# A minibinder against S-adenosylmethionine decarboxylase proenzyme

The starting design is a 75-residue minibinder that lays a helix and a strand against a largely β-strand surface of S-adenosylmethionine decarboxylase proenzyme from Thermaceae. All structures and effects on binding described here are computed, not measured.

Target sequence: MAVSGGRWVAEIYGCNLEVLENPRLVESALKDAVIKLGAPVSSVQSVVYKFYPQGLSAAVVSPVGAVMIHTWPEDDASAALDLYFYQPDAEPDSVLRGLARAFGAREESAFRLWRTAEGHDIRRRAMKPQ

Starting design: NIKKRTEYVLKEKNGAKLVEVIEEDEDGGVKVSLYLYKDGIPVVPFSLPIENDLDKEVVKFVARIYARLFKKLAR

Computed backbone of the complex, before any changes:
């Protein structure tokens, strides 16, 4: 099956609040994710937006993929992740698992959406980090 | 080619708007899209062709996430 790109949409729960609430650590984790996808370090750009009274949104873009996160520290220390990749040979499962580990997530629920010549292939993943 | 397009405004408050769009093409294919707006500016889009129950589960999953984000934008 030839894959031309794809996307993960995920939620993670029970995260380490010291990481989840720290904009620099969040930004760094997202940058590391796209670097793991193959992005040159110099090509990575990011933005962070903080919500009142708590939570943030962050996005990282690169030539090979992008990652966006929205956090809810107040709600089970959770976050929503949106990982998008443009390359057919990427290993996004490893990248998503690395993100969950970086945030110390106790639980995750995700769907992978791959684009192929025949359409797209979707698989549910309810995985625990580790 | 789109045969039928139905738009549902699921939530709207303080300039934030969450919209579901269902499109049917001439071949019977169905696509569901979710759009979240703040003050008329699209913030996040999602779109998925619906072929089975798993696709519907993905739409529900994303819709719940967008509803949570809507609450932050609608404050």
């Amino acid at each position: 099956m030839a894959v031309s790109g794809g996307r993960w949409v995920a939620e993670i729960y029970g995260c380490n609040l010291e990481v989840l609430e720290n904009p620099r650590l969040v930004e760094s984790a997202l940058k590391d994710a796209v670097i793991k996808l193959g992005a040159p370090v110099s090509s990575v750009q990011s933005v962070v937006y903080k919500f009142y009274p708590q939570g943030l949104s962050a996005a990282v873009v690169s030539p090979v993929g992008a990652v966006m996160i929205h956090t809810w520290p107040e709600d089970d220390a959770s976050a929503a992740l949106d990982l998008y990749f443009y390359q057919p040979d990427a290993e996004p499962d490893s990248v998503l698992r690395g993100l969950a580990r970086a945030f110390g997530a106790r639980e995750e629920s995700a769907f992978r959406l791959w684009r192929t010549a025949e359409g797209h292939d979707i698989r549910r993943r309810a995985m625990k980090p580790q | 080619n789109i045969k039928k397009r139905t738009e549902y405004v699921l939530k709207e408050k303080n300039g934030a708007k969450l919209v579901e769009v269902i499109e049917e093409d001439e071949d019977g294919g169905v696509k569901v899209s979710l759009y979240l707006y703040k003050d008329g500016i699209p913030v996040v889009p999602f779109s998925l062709p619906i072929e089975n129950d798993l696709d519907k589960e993905v739409v529900k999953f994303v819709a719940r996430i967008y509803a949570r984000l809507f609450k932050k934008l609608a404050r």

Binder helix 1 makes most of the contacts. Its L54, V58, F61 and V62 cover a hydrophobic patch around target V9, F111 and I122. Further along, binder R64 and R68 pair with target E11, while L69 and K72 reach the region of target F51, H70 and W72. Binder strand 4 adds F46 and L48. Each mutant is built on the current lead, initially the starting design, and compared with it.

## L54->Q + L69->Y

Modeled together, L54->Q + L69->Y appear to impair binding severely. In the lead, binder L54 rests against target F111, I122 and R124, and L69 against target H70. The mutant cannot be placed reliably, so its contacts are unknown. A polar amide on the hydrophobic patch or a bulky ring beside the histidine could be responsible. The starting design remains the lead.

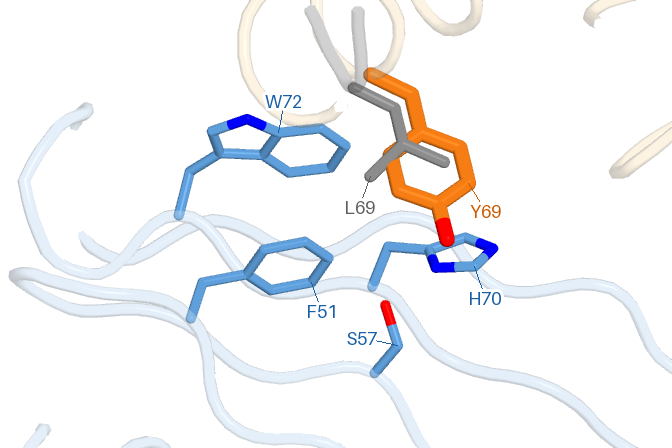
Binder L69->Y near target F51, S57, H70 and W72, with the old side chain gray, the new one orange and target residues blue. Each close-up shows one of several predicted models, with close polar atoms joined by dashes; the text counts only contacts that most of the models share.

## F61->M + L69->V

Introducing F61->M + L69->V is predicted to lower binding. Binder F61 spans target V9, A10, E11, S109 and F111; methionine keeps most of these but loses S109. Binder V69 still meets target H70 and adds W72. A flexible chain may cover the sheet less well than a flat ring, though the valine could also contribute. Neither is kept.

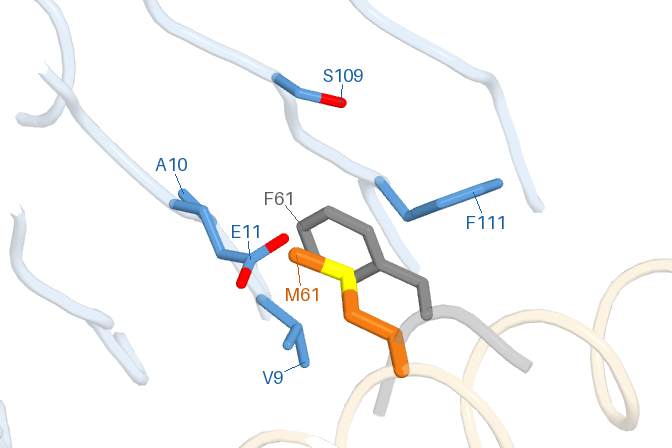
Binder F61->M with target V9, A10, E11, S109 and F111.

## P49->K + D55->P

P49->K + D55->P in the binder is expected to lower affinity. Both original residues sit at the rim. Binder K49 grazes target R7 where proline grazed H120, and P55 presses more closely on target I122 than aspartate did.

The binder also shifts. It gains contacts, including a salt bridge from its E51 to target R115, but its L54 leaves target F111 and its R75 loses a backbone hydrogen bond to target Y52. Moving prolines around may disturb the backbone geometry. The lead is unchanged.

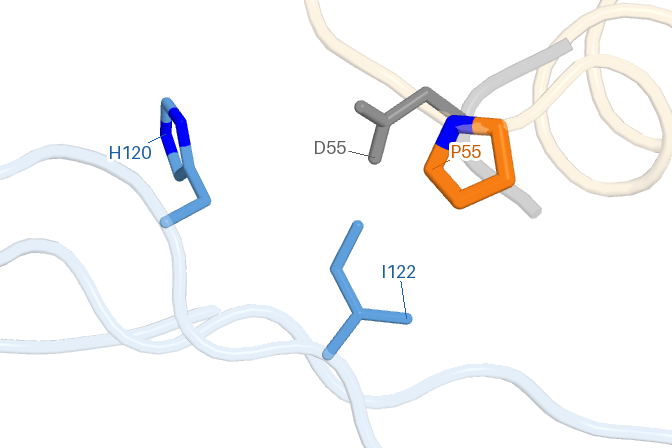
Binder D55->P beside target H120 and I122.

## V62->D + L69->M

The computed verdict on V62->D + L69->M is greatly reduced binding. Binder V62 normally touches target V9, and L69 target H70, but the mutant yields no trustworthy arrangement. Burying a carboxylate against valine would be costly, which makes the aspartate a plausible cause, although the methionine is not cleared. Both are discarded.

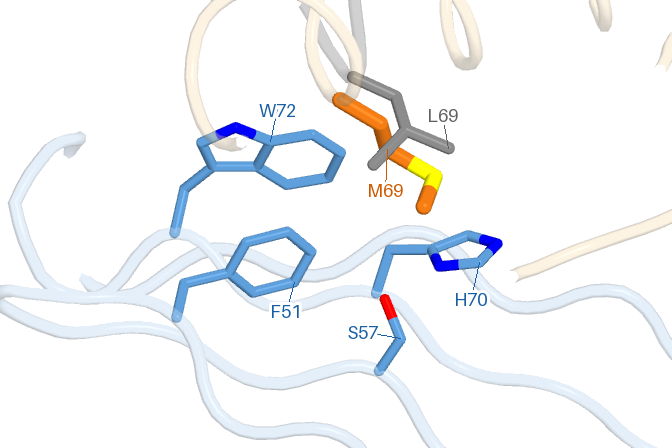
Binder L69->M near target F51, S57, H70 and W72.

## F46->W + I65->L

With F46->W + I65->L, predicted affinity drops sharply. In the lead, binder F46 lies against target R7 and L113, and I65 against target E11 and A80. How the mutant would dock is uncertain. Both substitutions stay hydrophobic, so shape is the likelier problem: tryptophan needs more room, and leucine branches at a different carbon from isoleucine. The pair is dropped.

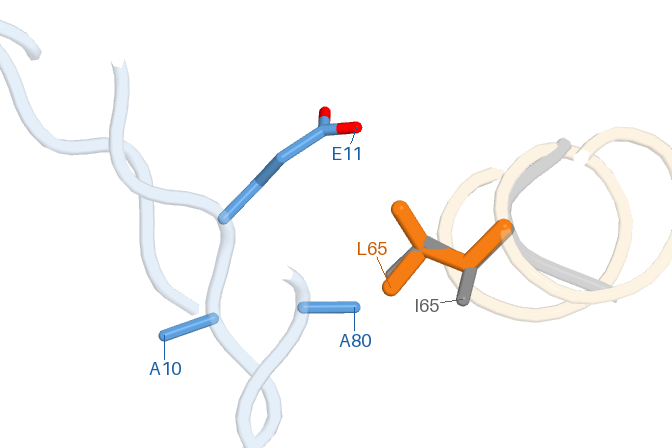
Binder I65->L with target A10, E11 and A80.

## P45->G + R75->N

The change P45->G + R75->N gives a tighter predicted hold on the target. Binder G45 only brushes target R7, as proline did, and N75 keeps the hydrogen bond that arginine made to the backbone of target Y52. Binder L73 newly meets target F51. These small differences do not clearly explain the gain, though glycine may let the strand settle more freely. This mutant becomes the current lead.

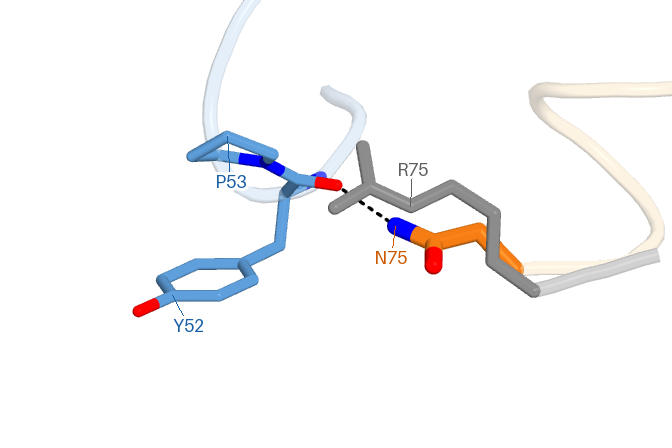
Binder R75->N beside target Y52 and P53.

## F61->L + L69->Q

In the model, F61->L + L69->Q appears to weaken binding drastically. The lead's F61 covers the sheet from target V9 to F111, and its L69 now touches target F51 as well as H70. No dependable complex emerges for the mutant. Reduced coverage of the sheet and a polar group among aromatic rings are both possible causes. Neither substitution is carried forward.

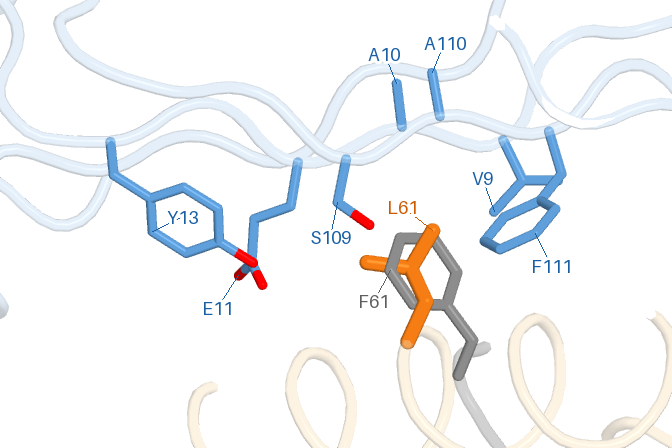
Binder F61->L with target V9, A10, E11, Y13, S109, A110 and F111.

## F61->H + R68->W

Introducing F61->H + R68->W is expected to lower binding steeply. In the lead, binder R68 forms salt bridges with target E11 and D75, leans on W72 and hydrogen-bonds to S78. The mutant's position is unresolved, but tryptophan cannot supply that charge, and histidine puts a smaller, polar ring where binder F61 meets target V9 and F111. The current lead stands.

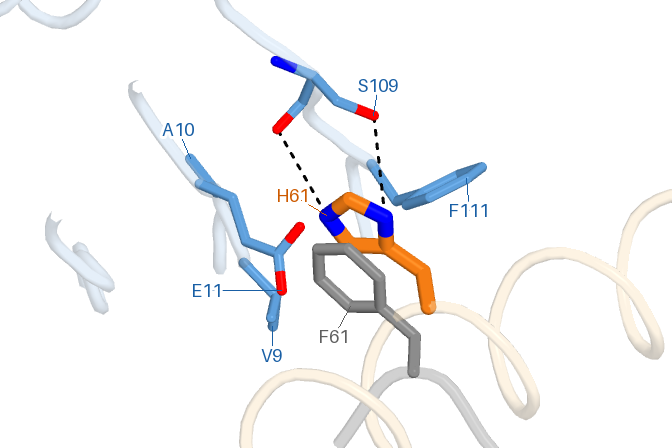
Binder F61->H with target V9, A10, E11, S109 and F111.

## D55->A + R68->K

D55->A + R68->K is expected to raise affinity. Binder K68 retains arginine's salt bridges to target E11 and D75 and its contact with W72, giving up the hydrogen bond to S78. Binder A55 skims target I122, while aspartate skimmed H120 too. Elsewhere, binder F46 gains target V9 and L48 gains target H120.

Alanine favors helices and removes a charge beside a hydrophobic residue, which may help, but the two effects are not separated here. Both substitutions enter the current lead.

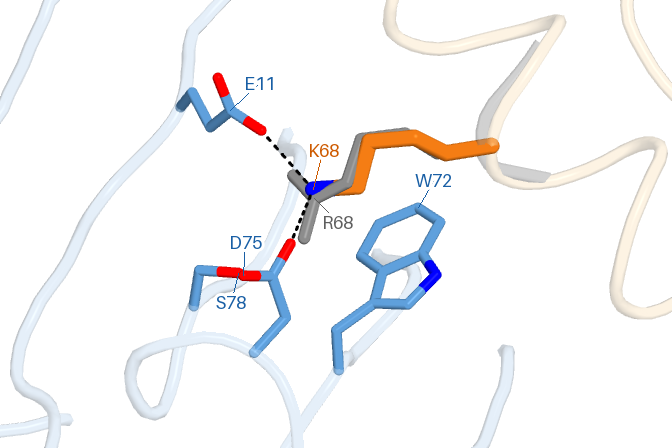
Binder R68->K with target E11, W72, D75 and S78.

## F61->L + K72->L

The predicted verdict on F61->L + K72->L is much reduced binding. Like methionine earlier, binder L61 loses target S109. The lead's K72 lies along target F51 and W72, hydrogen-bonds to the backbone of Q54 and pairs with E74; leucine keeps only F51. Binder F46 and V62 also leave target V9. Contacts gained by binder L54 and K68 apparently cannot offset losses in both regions, and the mutant is set aside.

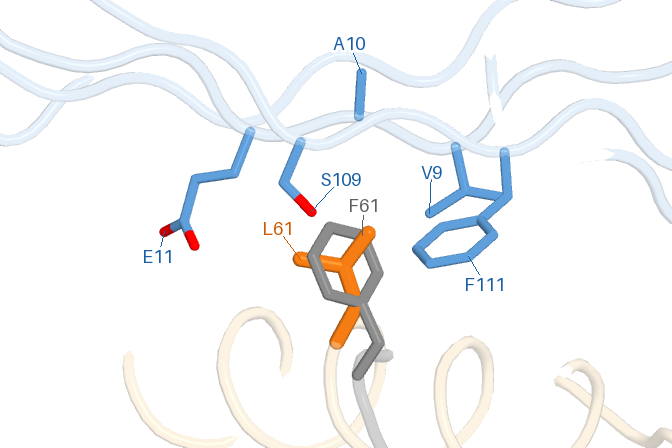
Binder F61->L against target V9, A10, E11, S109 and F111.

## E51->L + A55->V

With E51->L + A55->V, modeled affinity decreases. Binder E51, in a loop, only grazes target G119 and H120, whereas leucine sits against H120. Binder V55 remains as marginal to target I122 as alanine. Meanwhile, binder E57 loses its salt bridge to target R124. That loss, or valine's poorer fit in a helix, may outweigh the added hydrophobic contact. The lead stays as it is.

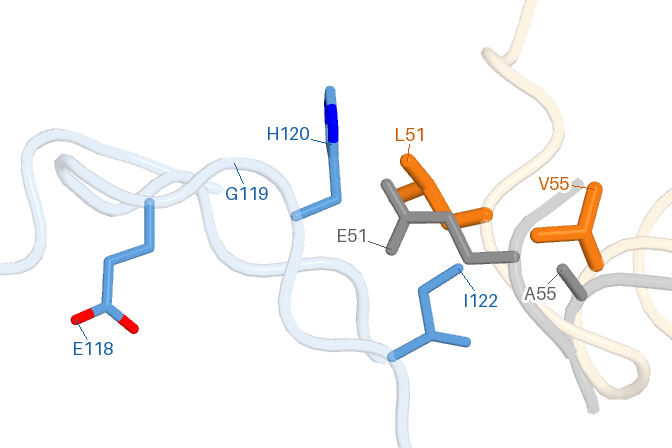
Binder E51->L + A55->V near target E118, G119, H120 and I122.

## F46->L + L73->F

The change F46->L + L73->F tightens the binder's computed hold. Binder F46 contacted target R7, V9 and L113, while leucine just reaches R7 and L113. Binder F73 takes over leucine's contact with target F51, now ring against ring. Binder Y66 gains a hydrogen bond to target R7 and L54 gains target R123, although L69 leaves target F51.

The smaller residue at binder position 46 may make room around target R7, or the aromatic pairing may matter more. The mutant becomes the current lead.

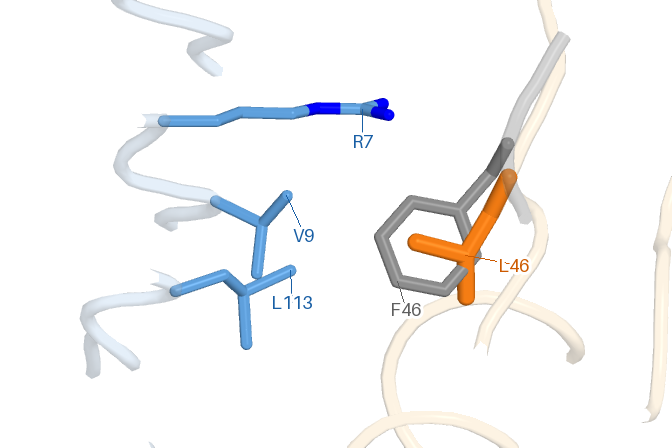
Binder F46->L with target R7, V9 and L113.

## V44->A + L69->Q

As modeled, V44->A + L69->Q appears to impair binding. Alanine forfeits the light contact of binder V44 with target M68 and H70. Binder Q69 keeps leucine's contacts with target H70 and W72 and adds a hydrogen bond to H70. However, binder L54 loses target R123, and N75 its bond to target Y52. The new hydrogen bond may not repay the cost of burying an amide. Neither substitution is retained.

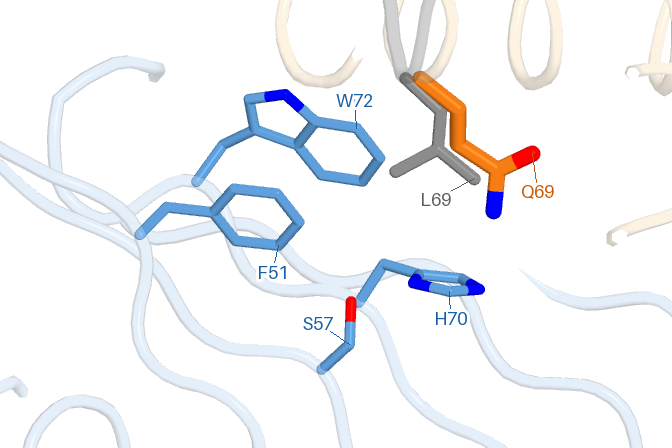
Binder L69->Q near target F51, S57, H70 and W72.

## K68->R + K72->R

Introducing K68->R + K72->R is predicted to lower binding. Both arginines preserve the lysines' salt bridges. Binder R68 recovers the hydrogen bond to target S78, and R72 adds target G55 while switching its backbone bond from target Q54 to T71. Again, binder L54 loses target R123 and N75 its bond to target Y52. The bulkier guanidinium groups may nudge the helix out of its preferred seat. The lysines stay.

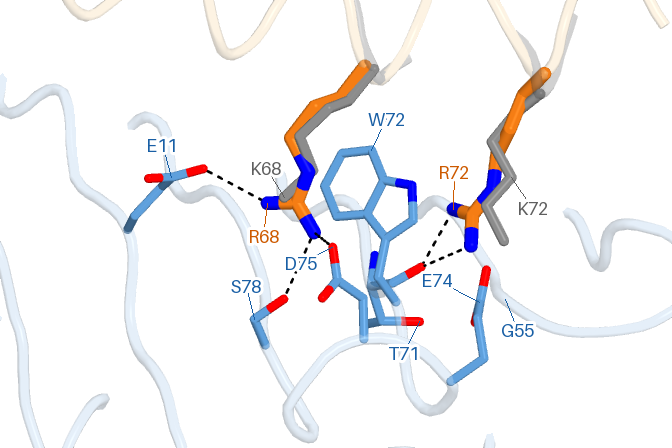
Binder K68->R + K72->R with target E11, G55, T71, W72, E74, D75 and S78.

## V58->L + K68->Y

V58->L + K68->Y is expected to lower affinity greatly. Binder L58 adds target I122 to valine's contacts with target F111 and L113, while binder L48 loses target H120. Binder Y68 still touches target W72, but lysine's salt bridges to target E11 and D75 disappear. Losing that charge is the likelier cause, consistent with the earlier tryptophan mutant. The current lead is kept.

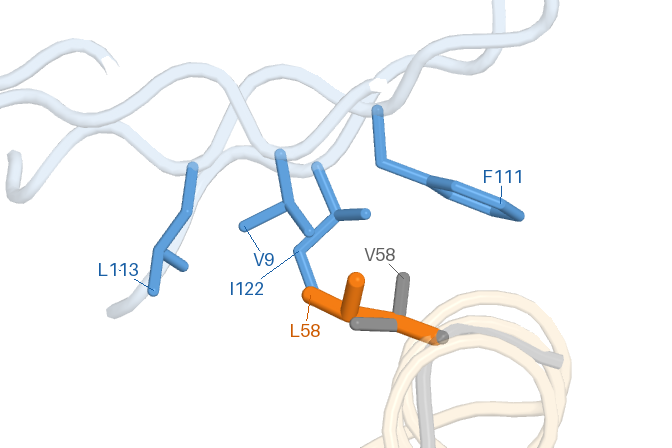
Binder V58->L with target V9, F111, L113 and I122.

## P49->Q + K72->H

The modeled verdict on P49->Q + K72->H is reduced binding. Binder P49 rests on target H120 in the lead, whereas glutamine finds no lasting partner. Binder H72 stays against target F51 and W72 and hydrogen-bonds to W72, but loses lysine's links to target Q54 and E74. A shorter, mostly neutral side chain probably serves that acidic loop less well. Neither substitution is adopted.

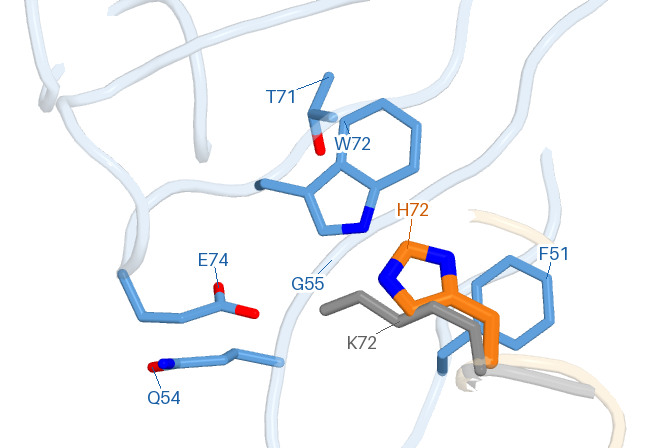
Binder K72->H with target F51, Q54, G55, T71, W72 and E74.

## Final design

The best design overall carries P45->G + F46->L + D55->A + R68->K + L73->F + R75->N. It is predicted to bind far better than the starting design, with a confidently modeled interface.

Final sequence: NIKKRTEYVLKEKNGAKLVEVIEEDEDGGVKVSLYLYKDGIPVVGLSLPIENDLAKEVVKFVARIYAKLFKKFAN

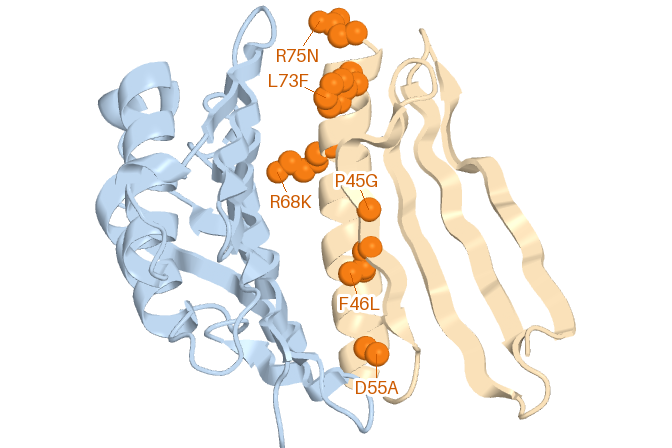
The whole final complex, with the target pale blue, the binder pale orange and side chains that differ from the start shown as orange spheres.

## What the target wants from a binder

Because substitutions came in pairs, preferences at single positions are inferences. The predictions favor a hydrophobic helix face over target V9, F111 and I122, built from binder L54, V58, F61 and V62, with I65 against target A80. Every mutant that replaces binder F61 or L69 fares worse, suggesting phenylalanine on the sheet and leuc­ine beside target H70 and W72.

They also favor positive charge facing target E11, E74 and D75, supplied by binder R64, K68 and K72. The lysine pair does better than the arginine pair. Binder E57 complements target R124, F73 meets target F51, N75 bonds to the backbone of target Y52, and G45 and Y66 bond to target R7. Along the edge, the favored binder has leucine at 46, proline at 49 and alanine at 55.

The predictions argue against polar or charged groups on the hydrophobic face, uncharged replacements at binder positions 68 and 72, and extra bulk at 46. An added contact is no guarantee of improvement, particularly when contacts elsewhere are lost.